# Designing a minibinder against an HTH arsR-type domain-containing protein

Target: MNVSSGETETAAGQPEGATSSLARLLIDRDEAERLAAVLKAIADPTRLQLLRLIERAPAGEACVADLTDCLGLRQPTVSHHLKVMTEAGLLTRERRGTWVWYAVDRGGLHRVRDILDRAA

Starting binder: PSVDDILELAIDYGDQNVARYRRRGGGRRGRRRFRRELLDDLEEWLEIAREELSPEEAREVADRLADLGDEFIDDYLASQ

In silico complex, binder last:
Amino acid sequence: MNVSSGETETAAGQPEGATSSLARLLIDRDEAERLAAVLKAIADPTRLQLLRLIERAPAGEACVADLTDCLGLRQPTVSHHLKVMTEAGLLTRERRGTWVWYAVDRGGLHRVRDILDRAA
Amino acid sequence: PSVDDILELAIDYGDQNVARYRRRGGGRRGRRRFRRELLDDLEEWLEIAREELSPEEAREVADRLADLGDEFIDDYLASQ
């Protein structure tokens, strides 16, 4: 079926509710804000490098010390980037003793892929 | 991020580094290296705060990091 599940009155003059063809295409504002936040979180060269490193790491996870060594940045800078990515839903984190480990959140990555596929 | 977000990361950092340097052993060289690395990293936390937070919030982070830094040094020295 195509245009609207609700009835649109013909030129007979009865107003329909807020449902128009353009309104049905409008994504929810909260969803748009959430998607924008995800895109902002990955729009950074360092965070792209981190995402790639974690995704390709053995078992799909890496600890902050190894990531710091790879990037040649100081640990506070790397930890801050990782927190931004985790809050955006791109990563999960787990403390194991003294160290914190990060992995790519599969749901977060799917959301990014879905956005890009629809734009293509 | 918030003031609390940055401080949480700094606390995790301190726990990791005090434990790391405790394992390396102490002595004069170890204490100097620990202090140098800590001060450099605390300055990095302050730079992050200055970029991400208001001037007032960044000053709060600076004050709290000074206190945390003293605690980290004390913990390290107590483990020697």

All structures and binding effects here are computed predictions, so experiments might show something different.

## Around the target's Arg74

In which direction do the binder replacements N17E and E44D push predicted binding? Asn17 on helix 1 grazes the target's Gln75, while Glu44 on helix 2 rests against its Arg74 and Pro76 and hydrogen-bonds to Thr77.

Downward. No reliable pose emerges. The shorter aspartate may not reach Thr77, but either replacement could be responsible.

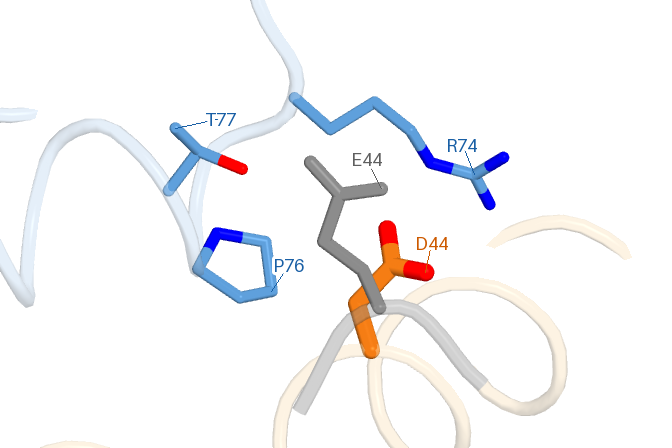
E44D beside target Arg74, Pro76 and Thr77, with the old side chain gray, the new one orange and target residues blue. These views use one predicted model apiece and draw its polar contacts as dashes; only those that persist from model to model count as bonds in the text.

Where does D40E land relative to the running best? Asp40 on helix 2 lies against the target's Arg74.

On par, in the prediction. Glu40 forms a salt bridge with Arg74, apparently adding little, and the starting design remains the running best.

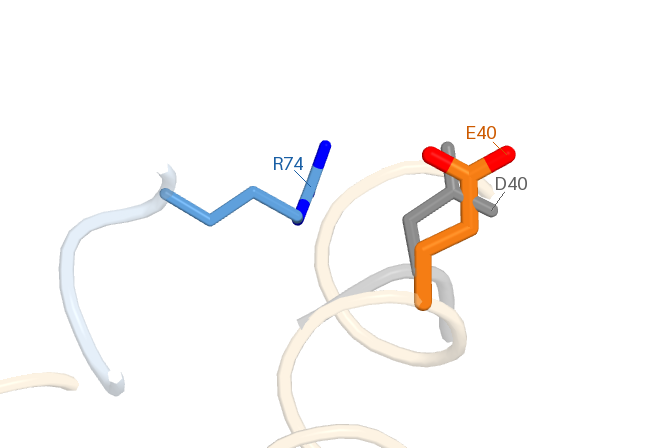
D40E beside target Arg74.

## Along the target's His80 and Lys83

Does E8R improve predicted binding, or is it a liability? Glu8 on helix 1 only brushes the target's Lys83.

It's a liability. The binder's placement becomes uncertain, perhaps because arginine brings positive charge to an already basic surface.

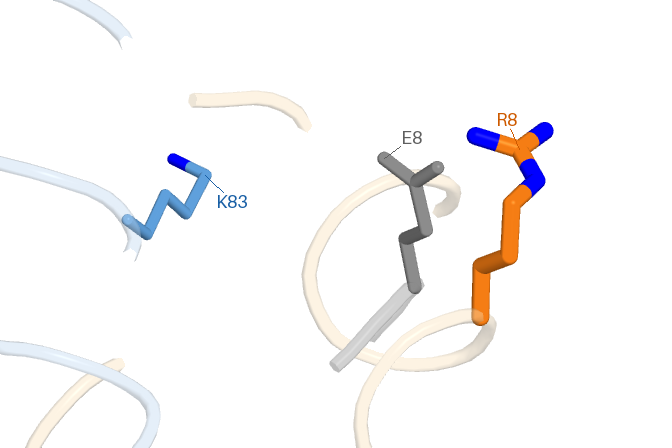
E8R beside target Lys83.

In which direction does E52L push modelled binding? Glu52 on helix 2 leans on the target's His80.

Downward. The candidate has no dependable pose. A bulky hydrophobic group may suit this polar spot poorly.

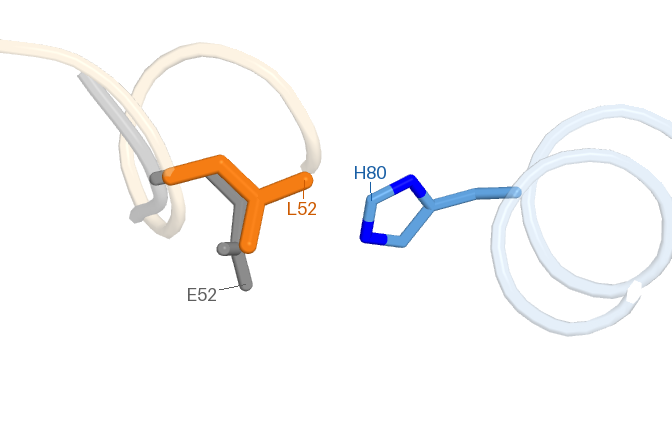
E52L, overlaid on the earlier design's pose, beside target His80.

Where does E52A, which trims that same neighbor of His80, land relative to the running best?

Level with it, as computed, and it is not kept. Ala52 makes no lasting target contact, suggesting that glutamate's contact is dispensable and that leucine introduces a problem of its own.

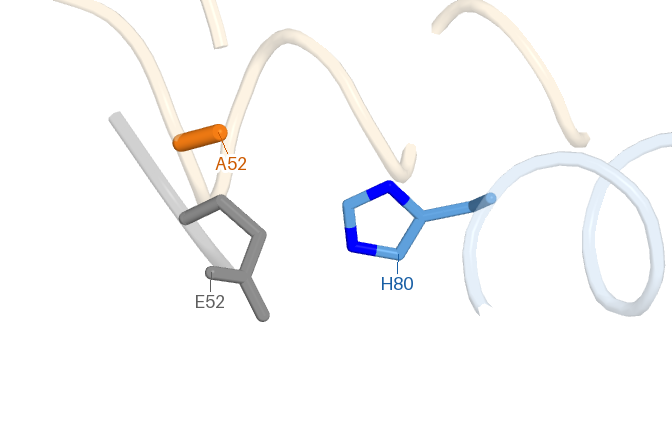
E52A beside target His80.

Does L9F help predicted binding or hinder it? Leu9 on helix 1 sits against the target's Lys83.

It hinders it. No clear binding arrangement appears, possibly because the rigid ring is too large for the space leucine fills.

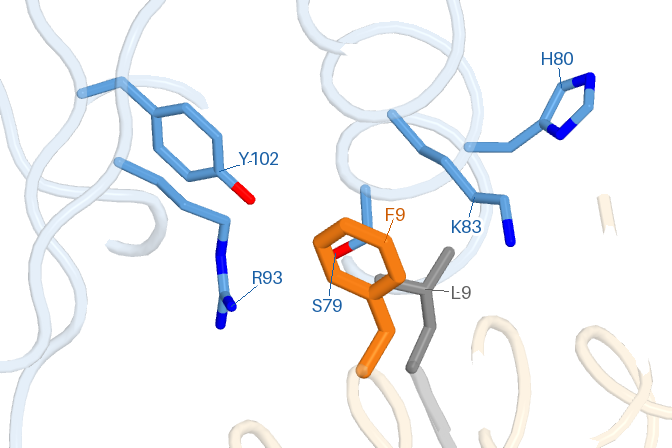
L9F among target Ser79, His80, Lys83, Arg93 and Tyr102.

## Facing the target's strands and Gln75

Which way does R20A move expected binding? Arg20 on helix 1 lightly touches the target's Ala65, Gln75 and Trp99.

Downward. The complex cannot be placed reliably. Such faint contacts do not explain the loss, though arginine's reach or charge may matter.

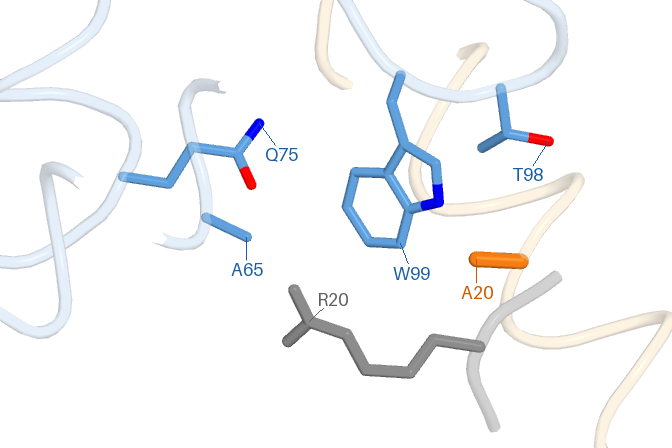
R20A near target Ala65, Gln75, Thr98 and Trp99.

Where does the candidate with D12Q and R20L land against the running best? Asp12 on helix 1 forms salt bridges with the target's Arg93 and Arg95, while Arg20 skims its Ala65, Gln75 and Trp99.

Below it, by prediction, with no trustworthy pose. Neutral glutamine cannot make those salt bridges, but its effect cannot be separated from that of losing Arg20.

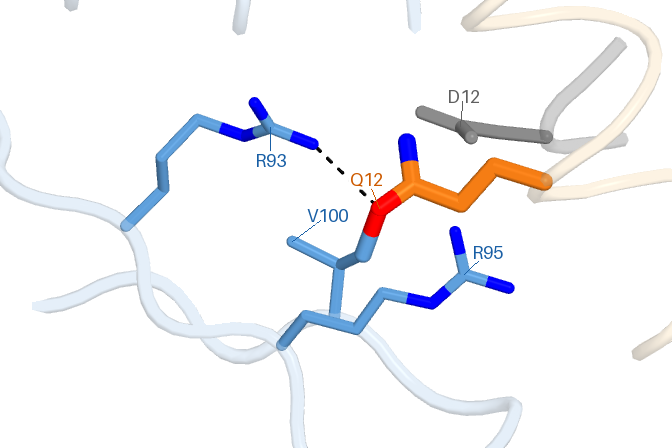
D12Q beside target Arg93, Arg95 and Val100.

Does Q16M improve predicted binding, or is it a liability? Gln16 on helix 1 hydrogen-bonds to the target's Gln75 and rests on its Trp99.

It improves predicted binding, and this candidate becomes the running best. Met16 nestles against the target's Arg95, Thr98, Trp99 and Val100. The binder's Tyr13 also gains contact with target Val64, Ser79 and Val100, although Asp5 loses its salt bridge to target Lys83. A flexible, nonpolar side chain probably suits this largely hydrophobic patch better than an amide does.

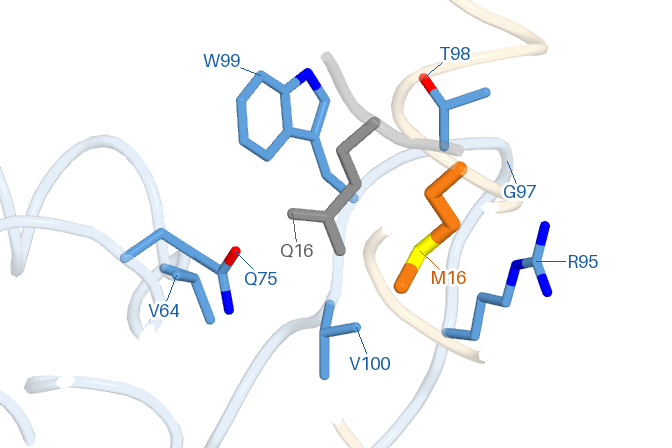
Q16M among target Val64, Gln75, Arg95, Thr98, Trp99 and Val100.

In which direction do D12W and Y13N push computed binding? Asp12 pairs with the target's Arg93 and Arg95. Tyr13, next along helix 1, touches target Val64, Gln75, Ser79 and Val100 and hydrogen-bonds to Tyr102.

Downward. The pose is unresolved. Losing the acid is a plausible cause, though both replacements also reshape the surface.

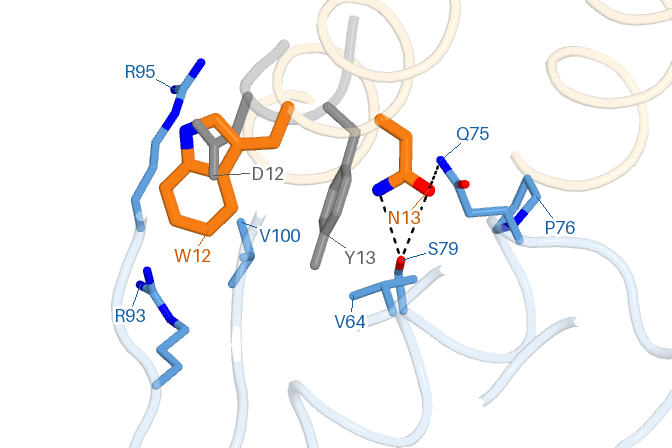
D12W and Y13N near target Val64, Gln75, Ser79, Arg93, Arg95 and Val100.

Where do Y13D and W45F together land relative to the running best? Tyr13 spans the target's Val64, Gln75, Ser79, Val100 and Tyr102, and Trp45 on helix 2 covers its Pro76.

Far below it, in the prediction. No convincing complex forms. Burying a charge near the valines could be costly, and the smaller ring at position 45 may add to the damage.

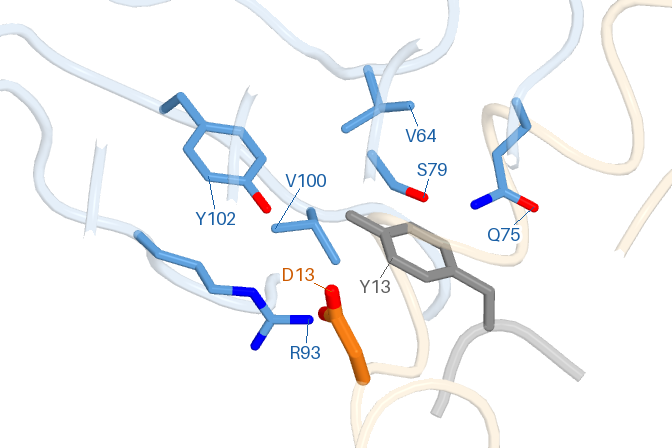
Y13D, overlaid on the earlier design's pose, near target Val64, Gln75, Ser79, Val100 and Tyr102.

Do L9E and W45M improve modelled binding, or are they a liability? Leu9 contacts the target's Lys83, and Trp45 its Pro76.

They are a large liability, leaving the pose in doubt. Glutamate could in principle pair with lysine, but giving up hydrophobic bulk on both helices probably outweighs that.

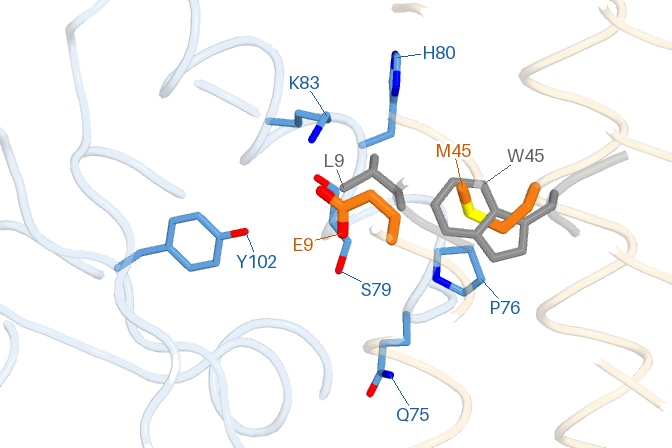
L9E and W45M near target Pro76, Ser79, His80 and Lys83.

Which way does D12G push predicted binding? It removes the side chain that bridges the target's Arg93 and Arg95.

Sharply downward. The binder finds no well-defined position. Glycine forfeits both salt bridges and tends to loosen helices, which may explain the size of the drop.

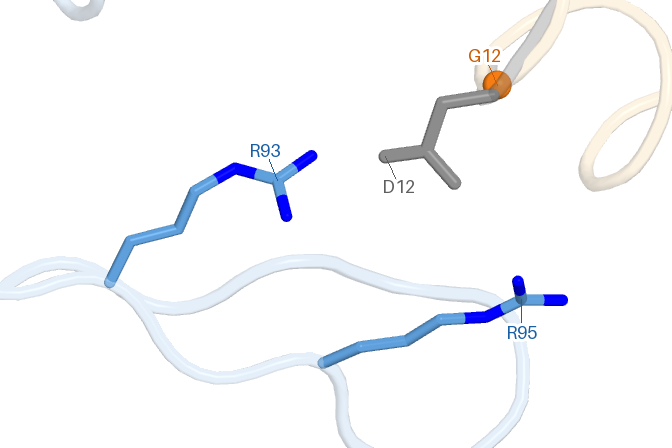
D12G, overlaid on the earlier design's pose, beside target Arg93 and Arg95.

Where does Y13S land relative to the running best? Tyr13 lies against the target's Val64, Gln75, Ser79 and Val100, with a hydrogen bond to its Tyr102.

Above it, as modelled, so Y13S is carried forward with Q16M. Ser13 hydrogen-bonds to target Gln75, including through a backbone bond. The binder's Asp12 settles against target Arg95 and Val100, and Asp5 regains its salt bridge to Lys83. Some contacts go: binder Pro1 leaves His80, Met16 leaves Arg95, and Arg20 loses a hydrogen bond to the Thr98 backbone. A small polar residue may let helix 1 seat more closely.

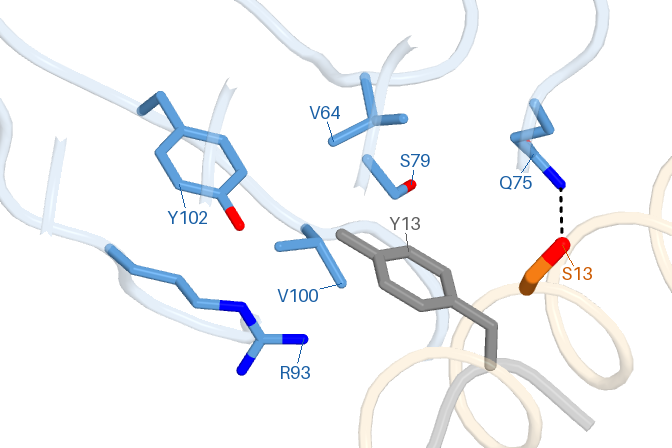
Y13S among target Val64, Gln75, Ser79, Val100 and Tyr102.

## The binder's N-terminus and helix 2

Do P1M and D40E improve predicted binding, or are they a liability? Pro1, in the opening loop, grazes the target's His80 and Glu87, and Asp40 rests on its Arg74.

They improve predicted binding, and both join the running best. Met1 lies across target His80 and Lys83, while Glu40 keeps the Arg74 contact and adds a salt bridge. Since D40E alone is neutral in the starting design, methionine's packing may contribute more, but P1M is not tested separately.

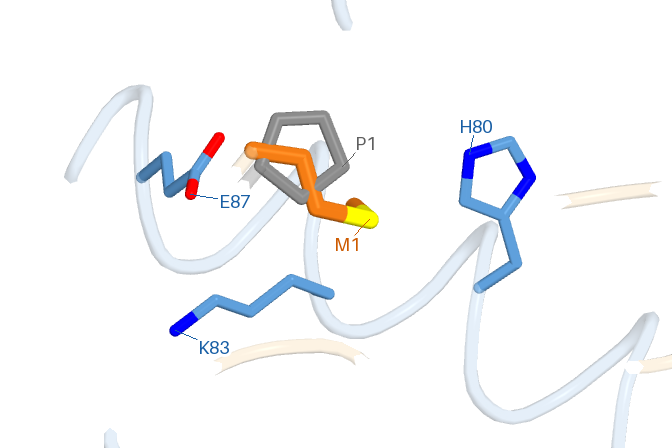
P1M beside target His80, Lys83 and Glu87.

In which direction does W45F alone push expected binding? Trp45 now touches the target's Pro76 and Ser79.

Downward. Phe45 retains only Pro76, though binder Leu9 picks up Ser79. Along helix 1, Asp12, Met16 and Arg20 lose packing against target Arg95, Val100 and Ala65, respectively. The larger ring may help position both helices.

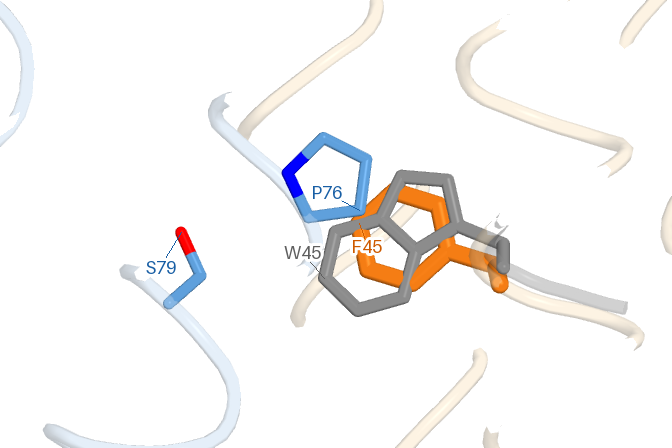
W45F beside target Pro76 and Ser79.

## The middle of the binder's helix 1

Where does D12L land against the running best? Asp12 forms salt bridges with the target's Arg93 and Arg95 and presses against Arg95 and Val100.

Below it, by prediction. Leu12 preserves the packing without the salt bridges, suggesting that charge matters here. Binder Asp15, Ala19 and Arg20 also lose packing against target Arg95, Trp99 and Ala65, respectively.

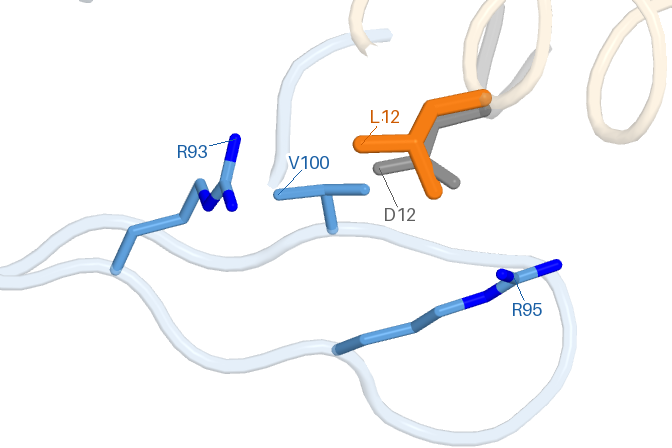
D12L beside target Arg93, Arg95 and Val100.

Do S13Y and M16E help computed binding or hinder it? Ser13 hydrogen-bonds to the target's Gln75, and Met16 fits against its Val64, Thr98, Trp99 and Val100.

They hinder it greatly. Tyr13 touches Val64 and Gln75 without serine's hydrogen bonds. Glu16 packs only against Trp99, with a hydrogen bond to the Val100 backbone. Binder Asp12 and Asp15 lose packing against target Arg95, and Glu37 loses its salt bridge to Arg74. Placing a charge on the hydrophobic patch probably compounds the cost of restoring tyrosine.

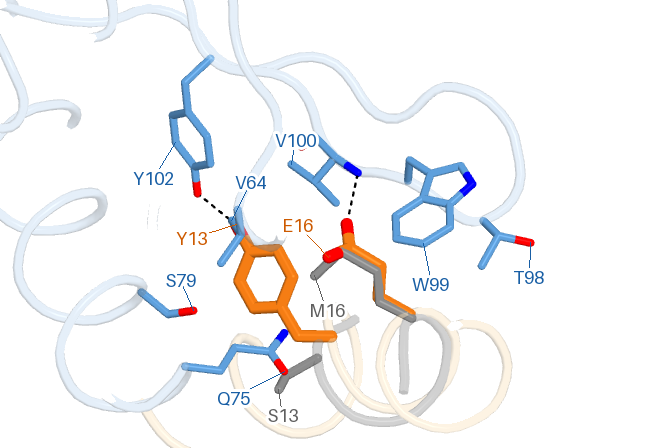
S13Y and M16E near target Val64, Gln75, Thr98, Trp99 and Val100.

## The whole interface

The best design overall carries P1M, Y13S, Q16M and D40E, and is predicted to bind far better than the start, with a confidently modelled interface.

Final binder: MSVDDILELAIDSGDMNVARYRRRGGGRRGRRRFRRELLEDLEEWLEIAREELSPEEAREVADRLADLGDEFIDDYLASQ

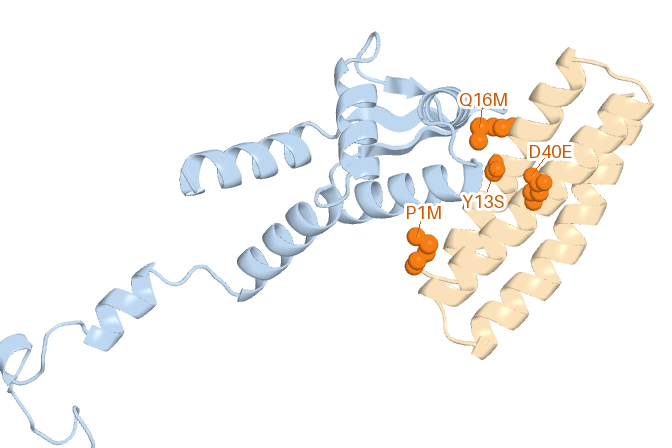
The final complex, with the target pale blue, the binder pale orange and side chains that differ from the start as orange spheres.

The predictions favor acidic binder residues facing the target's arginines, above all Asp12 at Arg93 and Arg95. Binder Glu37, Glu40, Asp41 and Glu44 surround target Arg74, with either acid tolerated at position 40.

They also favor fitted nonpolar side chains on the binder: Met16 at the target's Trp99 and Val100, Trp45 over Pro76 and Ser79, Leu9 against Lys83, and probably Met1 at His80. Position 13 does best with a small hydrogen-bonding serine facing target Gln75, and Arg20, which ends up paired with target Asp69, appears worth keeping.

In the binder, the predictions argue against removing the acid at position 12, shrinking Trp45, enlarging Leu9, and placing arginine at 8, leucine at 52 or, probably, a negative charge at 16.